# Mutating a minibinder against a RelE/ParE family toxin

The target is a type II toxin-antitoxin system RelE/ParE family toxin from Balneolaceae.

Target sequence: MAEKLPVIWSRESSAKVEEIKAYLLEEWSKKEVESFLKELKSFEDRIELFPKLYPASQKRSNMRKAVITKQQSVIYQVLESTIQIVTILDNRQDN

Starting binder: MKKKVEFTDKFKNFKAQLDEAIGIIFNNNHDKEEIEEAFEEMFEKVKKKKGKDFSDEQYKYIIKYVKKKLKEFLKALEKKKNQ

Here is the predicted structure of the unmutated complex.
């Protein structure tokens, strides 16, 4: 049995990462991009070891929600042999 | 003969990962079932290290540590519900 489950990023979640990176670079700075990527890597490392660390988004749902920053939450699933990153929810305010 | 827990680098690193995970469980889970599920996963990961990466003393230490943390958290959760 593998000690860690591989984390697979969906096309949607990968696109969301790129969108967030572009926003942070344009509206803030390279420092904020680096911080966001460090938070994502830390999150990835945690769930590889402890896939069920974050709660299900609803009772008996196989979708789990992890708040990784004030602005972003990751939605993921724990499957038999992999962890699937489904999407990233972005709470950035308009205006 | 004294049996001491040796804090090797590998053991220290794993314990640090457990401590971070326990903090996340504490901050993100709101009911007993969710907390117990997360800790059960944690116990299973520790059990897999028995006889491989950890000595019997290291294993016993970390199991006792995690059990203590679970008990403390469930008591804190119950106290909040009663207020």
């Amino acid at each position: 049995m593998a000690e860690k489950l591989p984390v697979i990023w969906s096309r949607e979640s990968s696109a969301k990462v790129e969108e967030i990176k572009a926003y942070l670079l344009e509206e803030w700075s390279k420092k904020e991009v680096e911080s966001f990527l460090k938070e994502l890597k830390s999150f990835e490392d945690r769930i590889e070891l402890f896939p069920k660390l974050y709660p299900a988004s609803q009772k008996r749902s196989n979708m789990r929600k992890a708040v990784i920053t004030k602005q972003q939450s990751v939605i993921y699933q724990v499957l038999e042999s992999t962890i699937q990153i489904v999407t990233i929810l972005d709470n950035r305010q308009d205006n | 003969m004294k049996k001491k827990v040796e804090f090797t680098d590998k053991f220290k690193n794993f314990k640090a990962q457990l401590d971070e995970a326990i903090g996340i469980i504490f901050n993100n889970n709101h009911d007993k079932e969710e907390i117990e599920e997360a800790f059960e996963e944690m116990f299973e990961k520790v059990k897999k290290k028995k006889g491989k990466d950890f000595s019997d003393e290291q294993y016993k230490y970390i199991i006792k540590y995690v059990k203590k943390k679970l008990k403390e958290f469930l008591k804190a959760l119950e106290k909040k519900k009663n207020q």

All structures and outcomes here were computed, not measured, with each design judged at its predicted interface.

## E37Q+E41R+K49L

On the binder's second helix, E37 touched target K52 and formed a salt bridge with R64. E41 lay against target F50, P51 and K52, hydrogen-bonding to the K52 backbone, and K49 paired with target E3. Against the starting design, the first incumbent, predicted binding was far weaker. No reliable pose emerged. Removing two acids and adding an arginine beside a positive patch was a plausible cause.

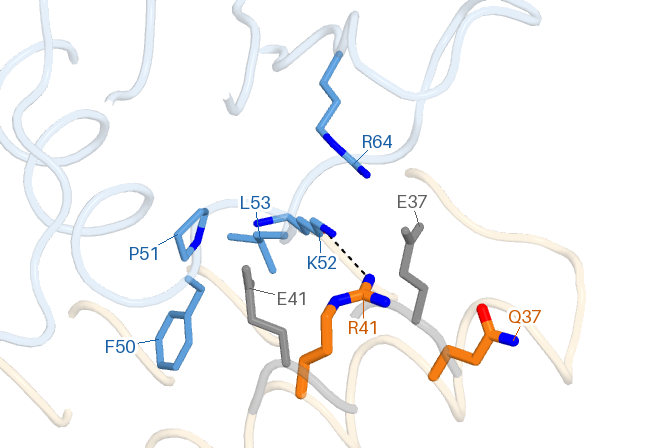
E41R and E37Q near target F50, K52 and R64, with old side chains gray, new ones orange and target residues blue. Throughout, dashed lines are the polar contacts of just the one model drawn; the text goes by what most predictions agree on, which may be fewer bonds.

## E33R+E41K

Binder E33 had no stable contact, while E41 held the target's K52 backbone. Modelled binding dropped sharply, again without a dependable pose. Both variants so far had put a positive charge at 41, suggesting repulsion from target K52.

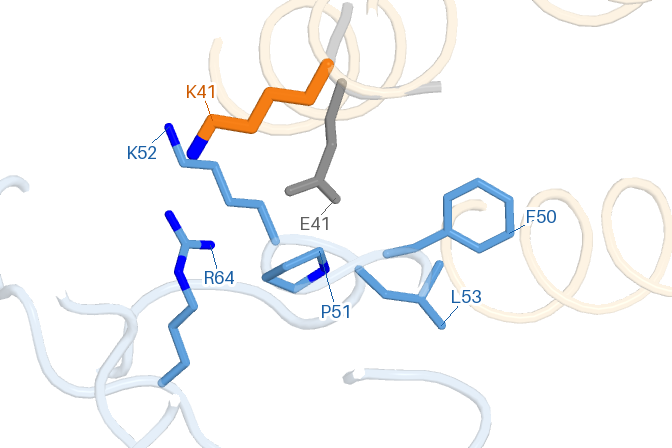
E41K near target F50, K52 and R64, with the variant overlaid on the earlier pose.

## E34T+M42L+K79E

In the second helix, E34 grazed target P55 and A56, and M42 rested on target F50. K79, in the third helix, had no lasting contact. Predicted affinity decreased relative to the incumbent. L42 still reached F50, but T34 made no regular contact and binder E37 slipped off target K52. Small shifts along the helix may have been responsible.

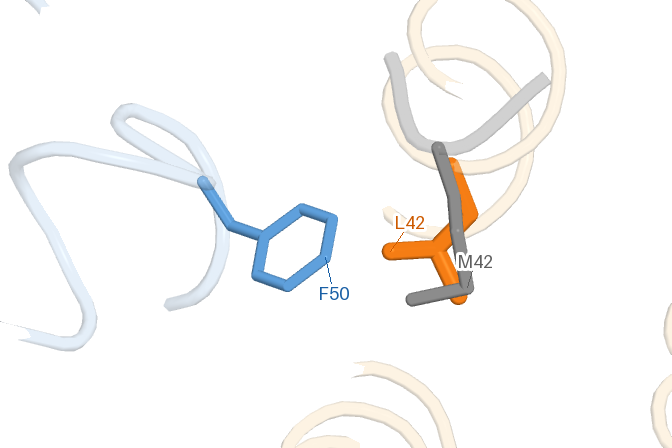
M42L beside target F50.

## I24V+E37M+K45R

First-helix I24 touched target R46, L53 and Y54, and E37 bridged to target R64. K45 lay on target F50 and hydrogen-bonded to the backbone of target E3 and L49. With these mutations, binding was presumably reduced. R45 kept those contacts and added P51, but V24 lost R46 and M37 disengaged. The missing salt bridge was a likely cost, since methionine cannot pair with arginine that way.

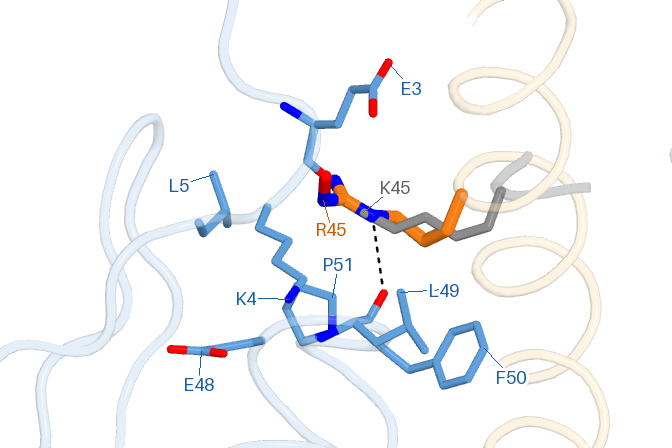
K45R among target E3, L49, F50 and P51.

## E41D+K49L

Binder E41 spanned target F50 through K52, and binder K49 paired with target E3. Introducing these mutations raised predicted binding, making this the incumbent. D41 kept its K52 contact and backbone hydrogen bond, while L49 had no stable partner. Binder F14 gained target F50 and N29 bonded to the target's L53 backbone, although K45 lost its bond to target L49. The shorter acid may have let the helices settle better while preserving the charge.

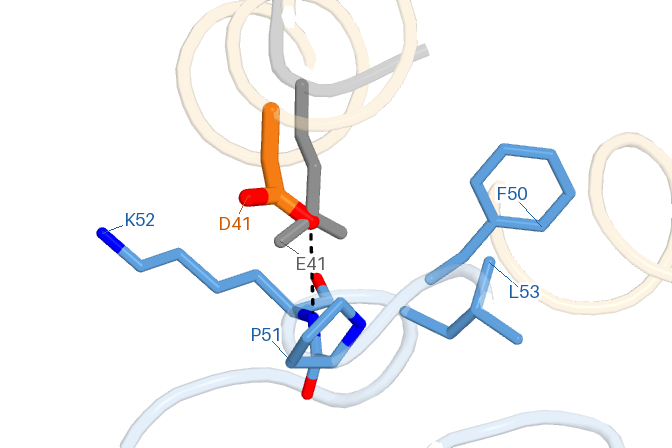
E41D beside target F50, P51, K52 and L53.

## E37A+M42Y

Binder E37 still engaged target K52 and R64, and M42 sat against target F50. Predicted binding was much weaker than the incumbent's, and the complex could not be placed reliably. Alanine removed the salt-bridging group, and tyrosine may have been too bulky beside F50.

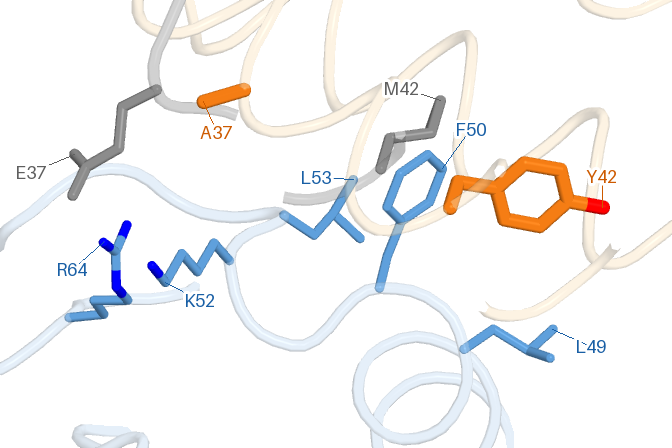
M42Y and E37A near target F50, K52 and R64.

## I24V+E33N+K45N

Binder I24 contacted target R46, L53 and Y54, E33 brushed target K59, and K45 leaned on target F50. Modelled binding stayed about level, so the incumbent remained. V24 lost R46, N33 had no regular partner, and N45 retained F50. Binder V46 picked up F50 as E37 left target K52. Apparently lysine was not essential at 45.

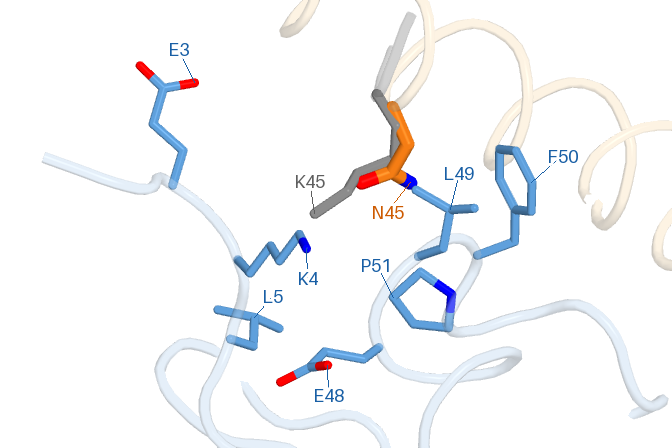
K45N near target E3, L49 and F50.

## E20F+E34K+D41N

First-helix E20 formed a salt bridge with target R46, E34 touched target P55, and D41 held target K52. Predicted affinity fell far below the incumbent's, with no trustworthy pose. Three acids disappeared at once, which probably suited this arginine- and lysine-bearing surface poorly.

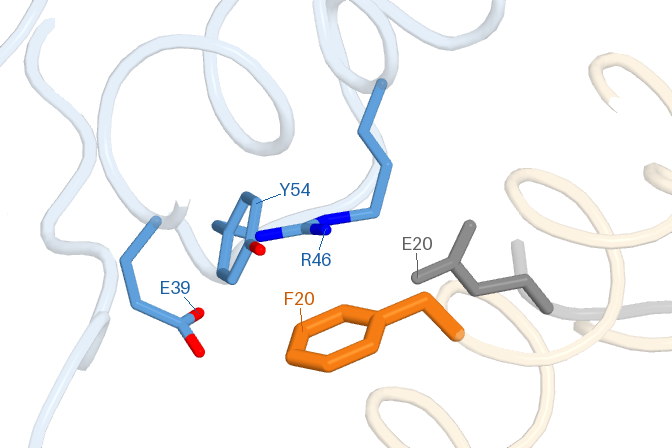
E20F near target E39, R46 and Y54.

## E20D+I24V+E34S

Binder E20 paired with target R46, I24 covered target R46, L53 and Y54, and E34 met target P55. With these mutations, binding was presumably enhanced, and all three were carried forward. D20 kept the salt bridge with less packing, V24 retained all three partners, and S34 only skimmed P55. Smaller side chains may have fitted more comfortably, though no new contact explained the gain.

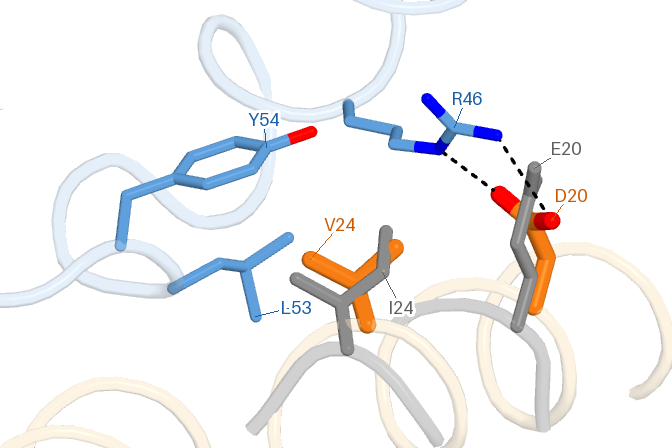
I24V and E20D beside target R46, L53 and Y54.

## A38R+M42K+K45Q

Along the second helix, A38 lightly touched target K52 and L53, M42 met target F50, and K45 met F50 and P51. These mutations greatly lowered predicted binding and left the pose uncertain. Long, positive side chains at 38 and 42 probably matched the hydrophobic F50 and L53 badly.

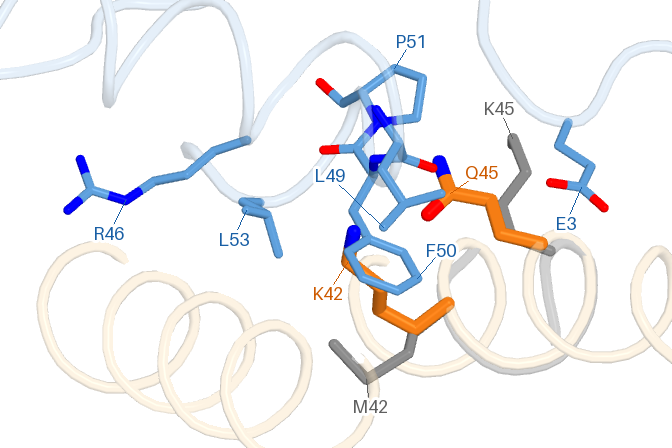
K45Q and M42K near target L49, F50 and L53, with the variant overlaid on the earlier pose.

## D20P+A38V+K45M

Binder D20 bridged to target R46, A38 sat at the edge of target K52 and L53, and K45 covered target F50 and P51. The variant was predicted to bind far more weakly than the incumbent, with no convincing pose. Proline was the obvious suspect, because it removes the charge and tends to disrupt helices.

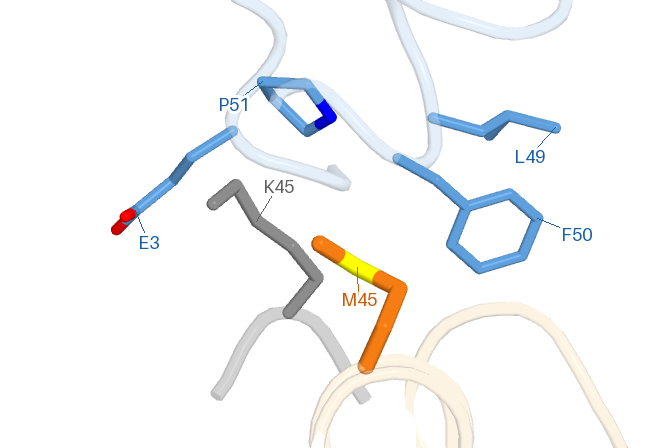
K45M near target E3, L49, F50 and P51.

## N13E+F73Y+K80R

Neither first-helix N13 nor third-helix F73 and K80 consistently touched the target. Modelled binding dropped. The replacements stayed out of contact too, so the interface offered no explanation.

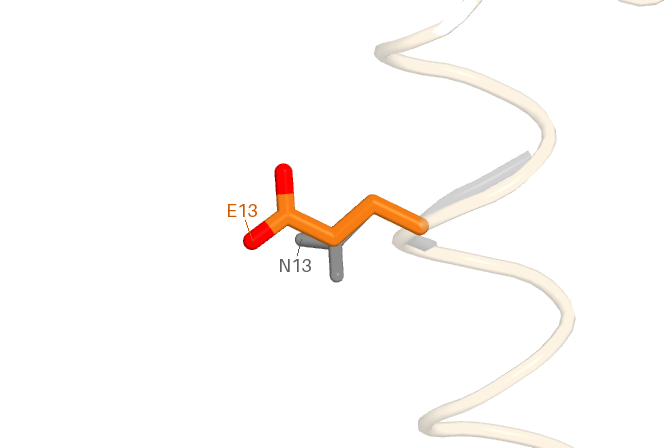
N13E, with no target residue close enough to draw.

## S34G+E37D+D53N

Binder S34 skimmed target P55, E37 paired with target R64, and loop residue D53 had no stable contact. Predicted affinity decreased relative to the incumbent. None of the replacements held on to the target. Aspartate preserved the charge at 37 but was probably too short to reach R64, and glycine may have loosened the helix.

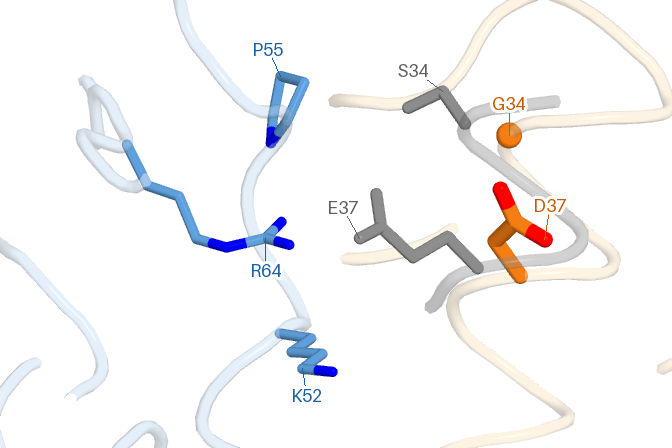
E37D and S34G near target K52, P55 and R64.

## Y65K+L70E+K81E

All three residues lay in the binder's third helix, without lasting target contacts. With these mutations, binding was presumably enhanced, and the variant became the incumbent. The replacements also stayed off the target. However, binder F14 gained target L49, A38 settled onto target L53, and N28 bonded to the target's V67 backbone, while K45 lost target P51. The effect was probably indirect, perhaps through helix packing or overall charge.

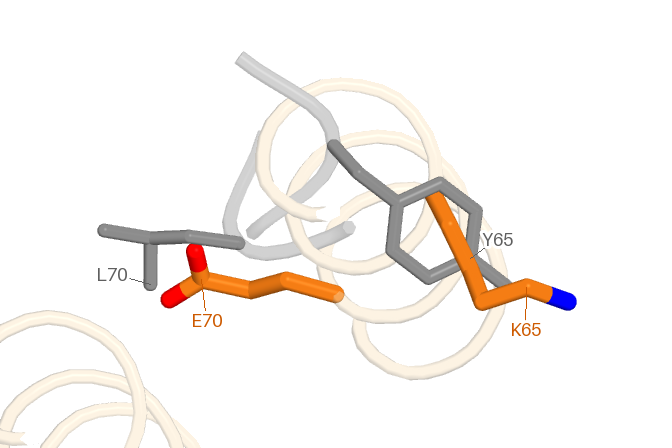
Y65K and L70E, with no target residue close enough to draw.

## L18Y+D20A

In the first helix, L18 rested against target F50 and D20 paired with target R46. These mutations sharply lowered predicted binding. Both contacts vanished, as did binder N28's bond to target V67, although K45 gained target L49. Losing a hydrophobic contact and a salt bridge together probably loosened this helix's grip.

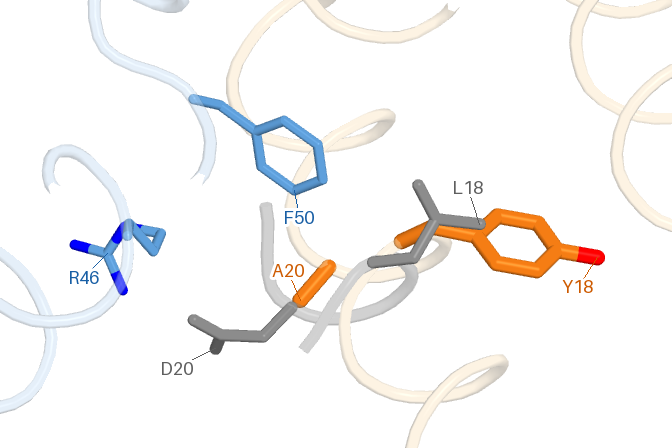
L18Y and D20A near target R46 and F50.

## V24I+M42I

Binder V24 touched target R46, L53 and Y54, and M42 touched target F50. Predicted binding was roughly equivalent to that of the incumbent, which was retained. Both isoleucines kept the same partners, suggesting some latitude among aliphatic side chains. It also hinted that I24V had contributed little to the earlier gain.

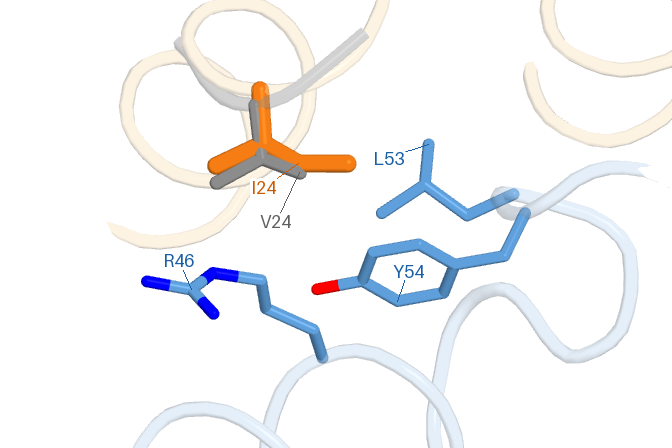
V24I against target R46, L53 and Y54.

## A21S+A38L+D41H

First-helix A21 nestled against target F50 and L53, A38 touched L53, and D41 bonded to the target's K52 backbone. Modelled binding dropped. The replacements kept those contacts, with S21 adding target R46 and H41 adding F50, while binder D20 lay closer against R46. But binder N29 lost its bond to target L53, and E37 lost its bridge to target R64. The larger side chains may have nudged those polar pairs apart.

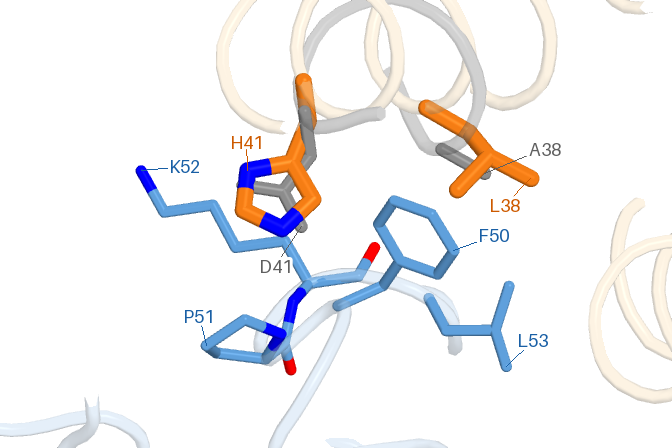
D41H and A38L near target F50, K52 and L53.

## What the predictions favor against this target

The best design carried E20D+I24V+E34S+E41D+K49L+Y65K+L70E+K81E. It had a confidently modelled interface and was predicted to bind far better than the start.

Final binder: MKKKVEFTDKFKNFKAQLDDAIGVIFNNNHDKESIEEAFEDMFEKVKKLKGKDFSDEQYKYIIKKVKKKEKEFLKALEKKENQ

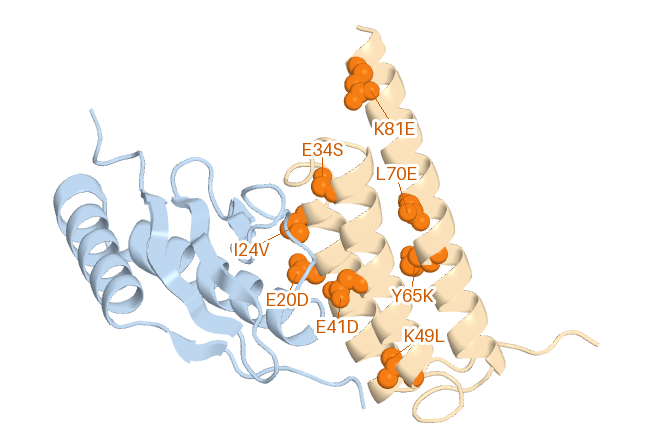
The final complex, with the target pale blue, the binder pale orange and mutated side chains as orange spheres.

The predictions favored a hydrophobic center over target L49, F50, L53 and Y54, supplied by binder F14, L18, A21, V24, I25, A38 and M42. Valine or isoleucine suited 24, methionine or isoleucine suited 42, and the best design kept alanine at 21 and 38. Binder K45 also covered F50, though asparagine was tolerated there.

Around that center, the models preferred acids of the right length: aspartate at binder 20 for target R46, glutamate at 37 for R64, and aspartate at 41 beside K52. Binder loop residues N28 and N29 added hydrogen bonds to the backbone of target V67 and L53.

Since every variant combined mutations, individual effects remained inferences. Still, the predictions argued against removing the acids at binder 20, 37 or 41, shortening E37, adding positive charge at 38, 41 or 42, and placing tyrosine at 18 or 42 or proline in the first helix.